Interviewer: What chemical problem does this site pose?

Designer: The target, a bacterial DUF2442 domain-containing protein, presents arginines, acidic side chains and hydrophobic groups close together. A binder has to cover the greasy parts without stripping water from charges it cannot pair. All structures and binding outcomes here are computed from modelled complexes, not measured.

Interviewer: The target sequence is: MTPSAPWRVTDVQPLPDYRLKVRFRDKTEGIVDLSRLVTGEGAGVFAALRDPALFAQVRVECGAVTWPGGLDLAPDAMHEVIRQRGEWVPD

The starting design, a 72-residue minibinder, is: SKKYLYSIATERNGEPDVDYELVMTEDEVEAFLKSKGKYSKNSALHIHKAEYIDKKTGDKIIMKVWALREVN

Each round alters the best design so far, the parent. The first substitution is D19M. Binder D19 lies against target R8 and forms salt bridges with R8 and R25. Is binding preserved?

Designer: No, predicted binding is greatly reduced, and the variant has no reliable docked arrangement. Methionine is uncharged, so it probably leaves those arginines without a partner.

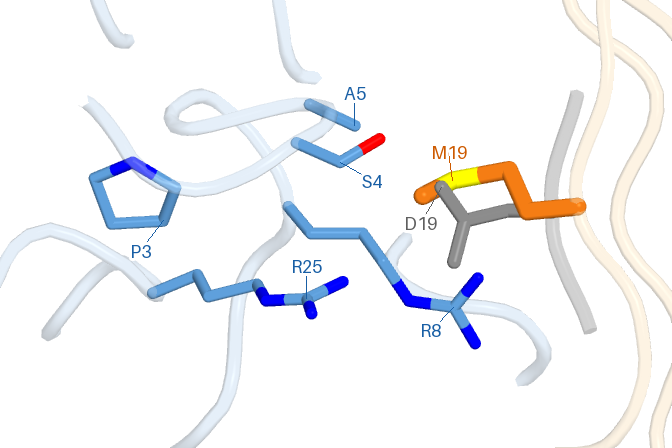
D19M near target R8 and R25, with the old side chain gray, the new one orange and target residues blue. Dashes in these pictures mark polar contacts in a single prediction; some don't hold up in repeat predictions, and the text doesn't count them.

Interviewer: Binder A9, on the first strand, rests against target C62. Can you tell me how binding shifts, if at all, with A9R?

Designer: It shifts sharply downward in the prediction, and no convincing complex forms. Arginine may be too long for the space, and its charge may be unwelcome near target R8.

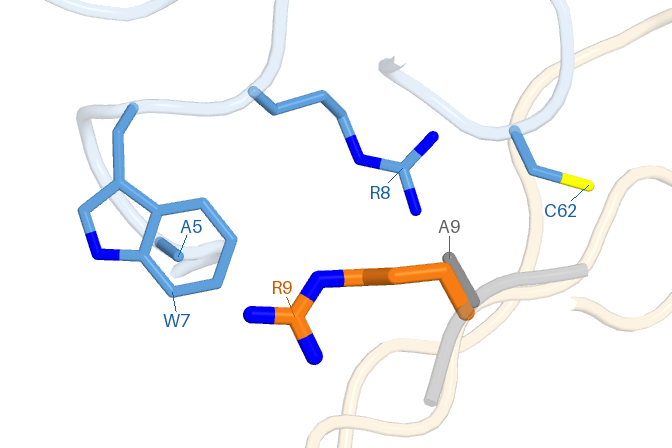
A9R with target W7, R8 and C62.

Interviewer: Binder K49 pairs with target E61, while binder I62 and K64 touch target E61 and C62. K64 also forms salt bridges with target E61 and D72 and a hydrogen bond with T66. After K49R+I62Y+K64Y, does the design bind more or less avidly?

Designer: Far less avidly, the model suggests, and its placement becomes uncertain. Trading a well-paired lysine for an aromatic ring could explain that, but the three substitutions cannot be separated here.

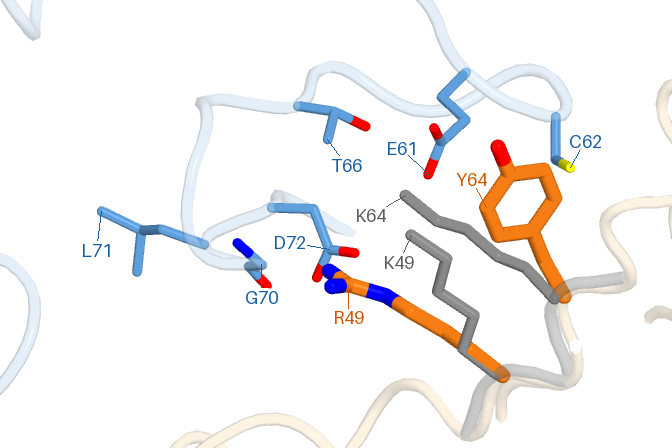
K64Y and K49R laid onto the parent's pose, beside target E61, T66 and D72.

Interviewer: Binder E11 pairs with target R59, touches E61 and C62, and hydrogen-bonds to the C62 backbone, although E61 shares its charge. Does E11Y represent an improvement?

Designer: No, a large predicted regression, with no dependable binding geometry. Any relief of repulsion seems outweighed by losing the glutamate's polar contacts or accommodating a ring.

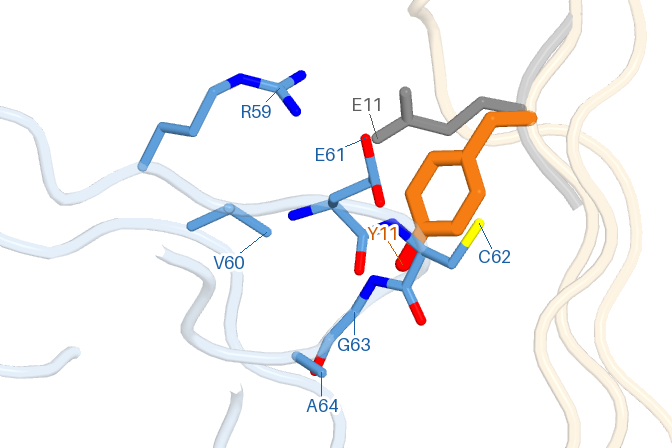
E11Y laid onto the parent's pose, beside target R59, E61 and C62.

Interviewer: Binder D19 pairs with target R8 and R25, binder H46 has no steady contact, and binder W66 touches target W7, A74 and P75 and hydrogen-bonds to D76. How would you describe the impact of D19E+H46G+W66H?

Designer: Positive, by prediction, so this becomes the parent. E19 keeps the salt bridges, G46 has no steady partner, and H66 retains the tryptophan's contacts except target A74. Those contacts do not explain the gain, and no single substitution can claim it.

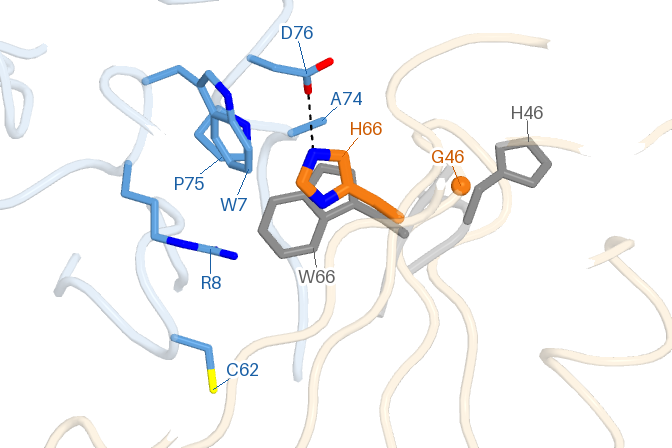
W66H and H46G with target W7, A74, P75 and D76.

Interviewer: Binder T10 only grazes target C62, whereas binder K49 and K64 face the acidic patch at target E61 and D72. Is binding preserved in T10W+K49R+K64T?

Designer: No, it is predicted to fall steeply, leaving no credible complex. Losing the charge at binder position 64 is again a suspect, though K49R also recurs and tryptophan adds considerable bulk.

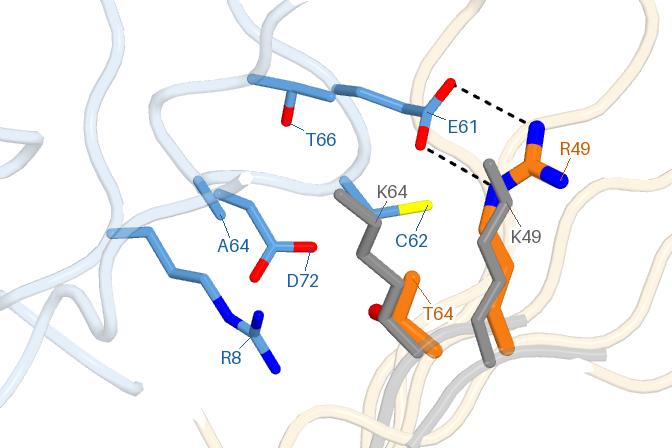
K64T and K49R with target E61, T66 and D72.

Interviewer: Binder H66 touches target W7 and P75 and hydrogen-bonds to D76. How does binding shift, if at all, with H66N?

Designer: Predicted binding doesn't appreciably shift, and the parent stays. Asparagine keeps the hydrogen bond but gives up the packing, which suggests that a ring is dispensable here.

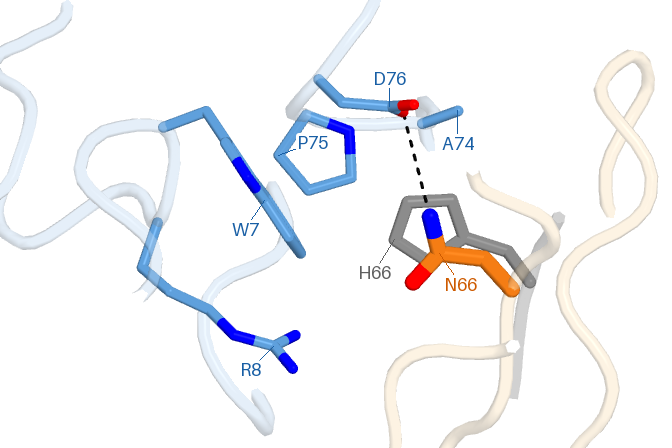
H66N with target W7, P75 and D76.

Interviewer: Binder A9 meets target C62, while binder I8 and A67 merely brush target R8 and D76, respectively. After I8V+A9V+A67V, is binding more or less avid?

Designer: Less avid, according to the model. V9 touches target R8 as well as C62, the other valines remain marginal, and binder L68 loses contact with target D76. A branched side chain at position 9 might push the surfaces out of alignment.

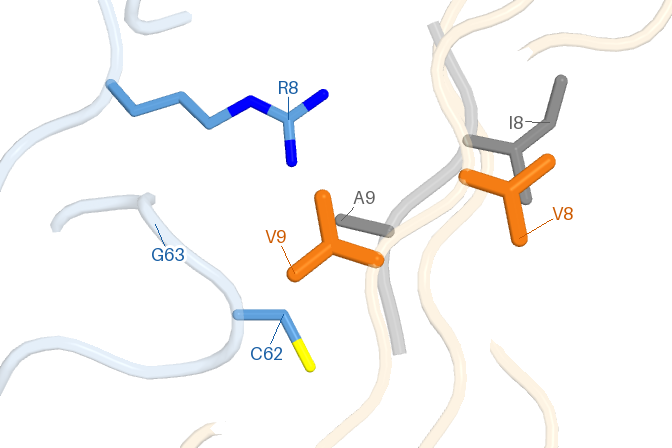
A9V and I8V with target R8 and C62.

Interviewer: Binder E19 pairs with target R8 and R25, binder I47 covers target D72, L73 and A74, and binder K49 pairs with target E61. Is E19Q+I47H+K49I an improvement?

Designer: No, a severe computed regression, without a trustworthy pose. Neutralizing two salt-bridging residues is a plausible cause, though the histidine may contribute.

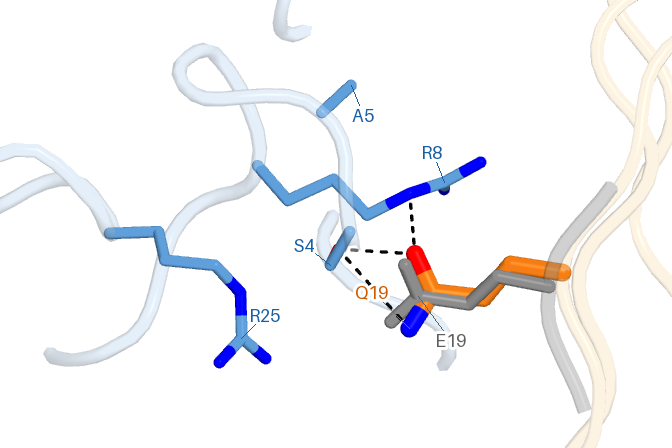
E19Q with target R8 and R25.

Interviewer: In the binder's loop, K41 has no steady partner, N42 skims target V45 and G70 through D72, and I47 lies over target D72 through A74. What is the impact of K41R+N42A+I47P?

Designer: Most likely positive, the prediction says, and this is the new parent. A42 settles against target L71, P47 touches target D72 and A74, and R41 stays free. Binder H66 loses its hydrogen bond to target D76. The new hydrophobic contact or a stiffer loop could account for the gain.

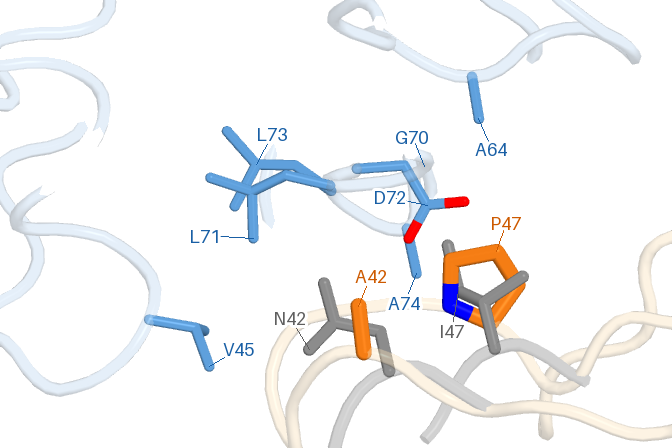
I47P and N42A with target L71, D72 and A74.

Interviewer: Binder P47 now sits on target D72 and A74, with binder E19 still paired to the target arginines and binder K49 to target E61. Does binding survive E19Y+P47N+K49E?

Designer: No, modelled binding is drastically reduced, and no clear docking emerges. The arginines lose their counter-charge and target E61 is offered another acid, either of which could be costly.

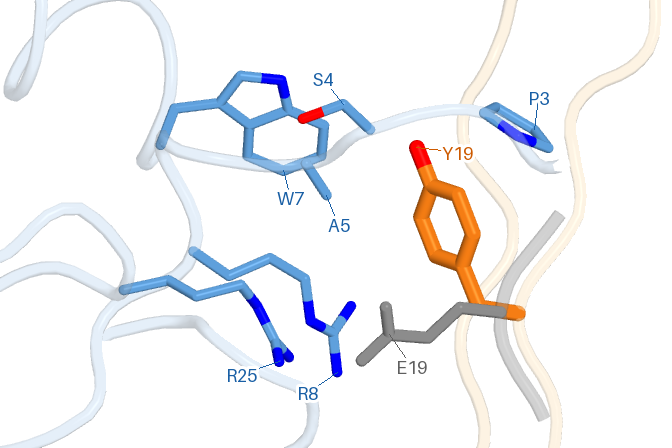
E19Y with target W7, R8 and R25.

Interviewer: Binder V18 makes no lasting contact, G46 lightly touches target D72 through A74, and binder P47 rests on that same stretch. Which way, if any, does binding shift with V18S+G46S+P47A?

Designer: Downward, in the prediction. Yet S46 and the A47 backbone hydrogen-bond to target D72, binder E21 gains a hydrogen bond to target S4, and binder L68 exchanges target D76 for A5. Perhaps the new bonds cannot repay the cost of shedding water, or glycine and proline shape the loop better.

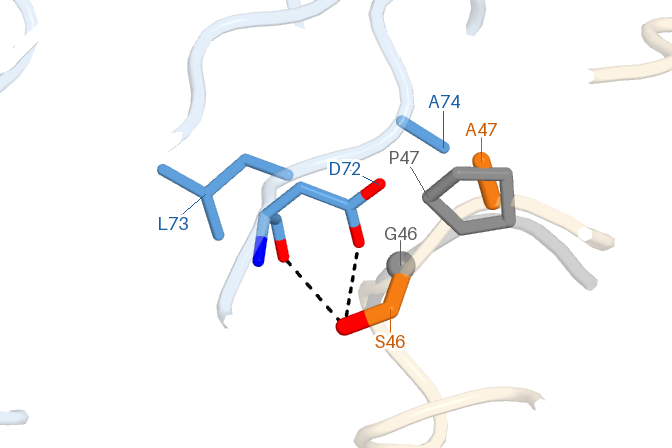
G46S and P47A with target D72, L73 and A74.

Interviewer: Binder L45 nestles against target F46 and L73, with a backbone hydrogen bond to A74. Binder A67 grazes target D76, and binder L68 touches target W7 and D76. After L45A+A67E+L68E, does it bind more or less avidly?

Designer: Much less avidly, by computation. A45 scarcely reaches target A74, E67 remains marginal, and E68 keeps only target W7. Target R8 also loses its hydrogen bond from binder S7 and packing from binder E19. Lost hydrophobic cover and added acids near target D76 are both plausible causes.

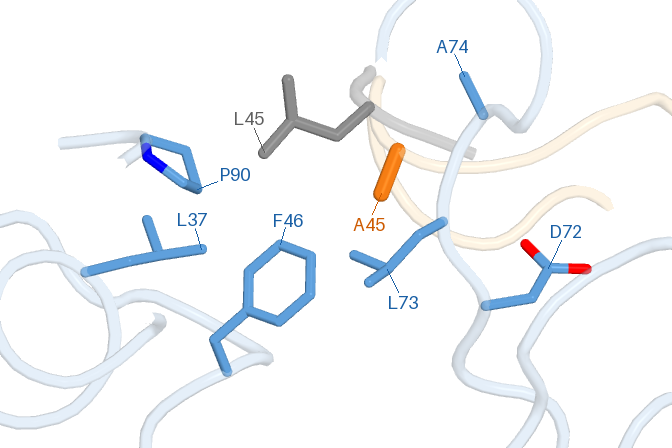
L45A with target L37, F46, L73 and A74.

Interviewer: Binder S7 leans on target W7 and hydrogen-bonds to R8. Does S7A represent an improvement?

Designer: Yes, a predicted improvement, and it is carried forward. Alanine keeps the contact with target W7 and drops the hydrogen bond. A methyl group may suit that aromatic neighbour better than a hydroxyl that must give up water.

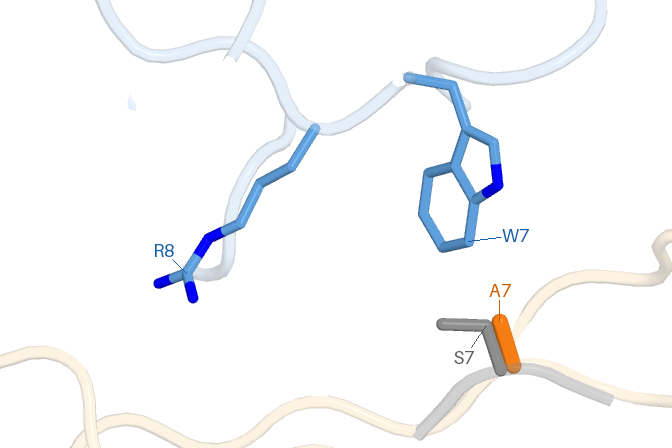
S7A with target W7 and R8.

Interviewer: Binder A9 still rests on target C62. How would you describe the impact of A9V alone?

Designer: Negative, the model indicates. V9 keeps that contact, but binder H66 gains a hydrogen bond to the target C62 backbone while losing its packing against A74 and D76. Binder L68 loses target D76 too, as in the earlier valine round. Extra bulk here seems to disturb the fit elsewhere.

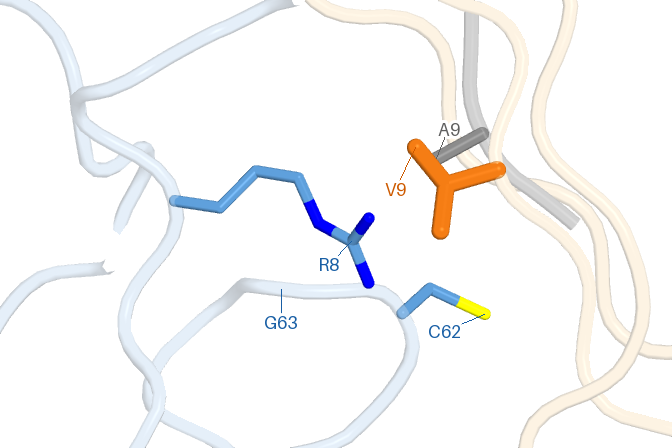
A9V with target R8, C62 and G63.

Interviewer: Binder K64 bridges target E61 and D72, touches C62 and hydrogen-bonds to T66. Is binding preserved with K64V?

Designer: No, it is expected to be far weaker. Valine retains only target C62, and binder A42 and S43 lose their contacts with target L71 and F46. This isolates the lysine, whose reach and charge probably anchor the region, consistent with the rounds containing K64Y and K64T.

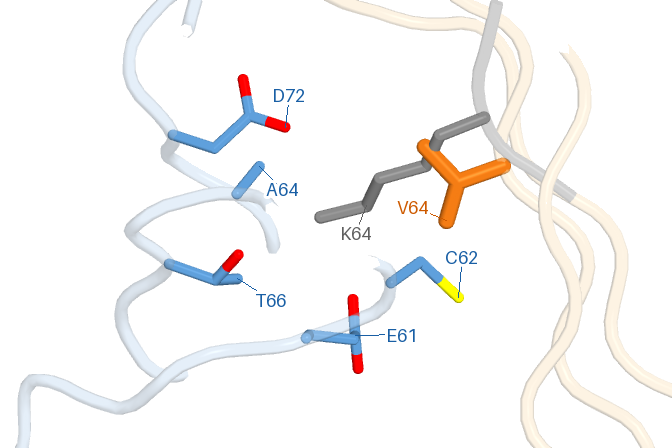
K64V with target E61, C62, T66 and D72.

Interviewer: Binder A42 lies against target L71. Can you tell me how binding shifts, if at all, with A42N?

Designer: Predicted binding shifts downward, so alanine stays. Asparagine replaces that packing with a hydrogen bond to the target G70 backbone. This reversal suggests that N42A contributed to the earlier loop gain, probably through nonpolar contact.

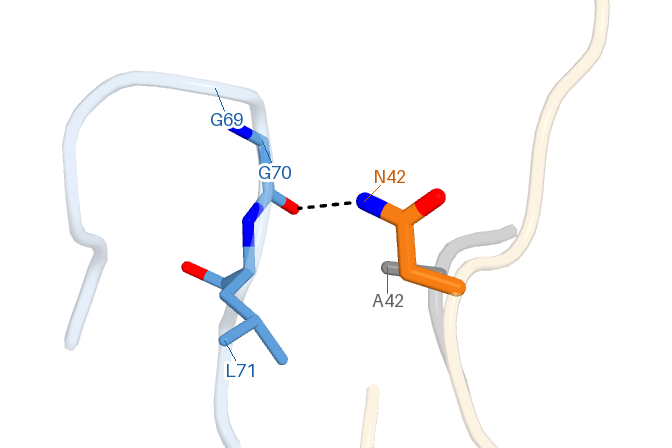
A42N with target G70 and L71.

Interviewer: Which design comes out best overall?

Designer: The one carrying S7A+D19E+K41R+N42A+H46G+I47P+W66H. It has a confidently modelled interface and is predicted to bind far better than the start. Its sequence is: SKKYLYAIATERNGEPDVEYELVMTEDEVEAFLKSKGKYSRASALGPHKAEYIDKKTGDKIIMKVHALREVN

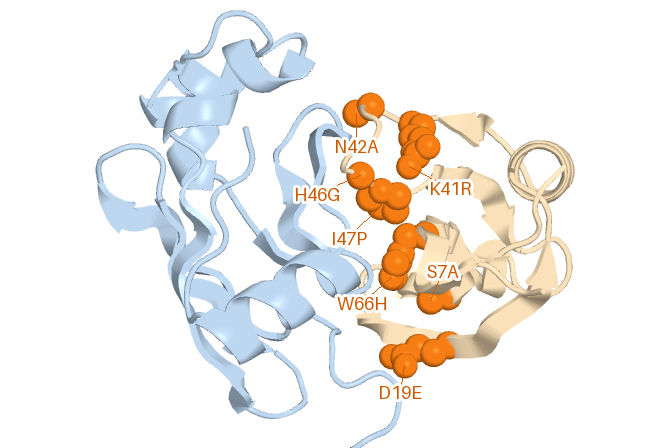
The final complex, with the target pale blue, the binder pale orange and side chains that differ from the start as orange spheres.

Interviewer: What does this target want from a binder?

Designer: The predictions favor matched charges: lysine at binder position 64 for target E61 and D72, and an acid at binder position 19 for target R8 and R25. They also favor keeping binder E11 beside target C62. Binder K49 pairs with target E61, though its contribution is never isolated.

Around those charges, they favor alanine at binder positions 7, 9 and 42, against target W7, C62 and L71, respectively. Binder L45 covers target L37, F46 and L73, binder P47 meets target D72 and A74, and binder L68 meets target W7 and D76, although support for those three comes from combined substitutions. At binder position 66, histidine and asparagine serve about equally as partners for target D76.

The predictions argue against neutralizing the paired charges, enlarging binder position 9, or trading snug nonpolar contacts for extra hydrogen bonds.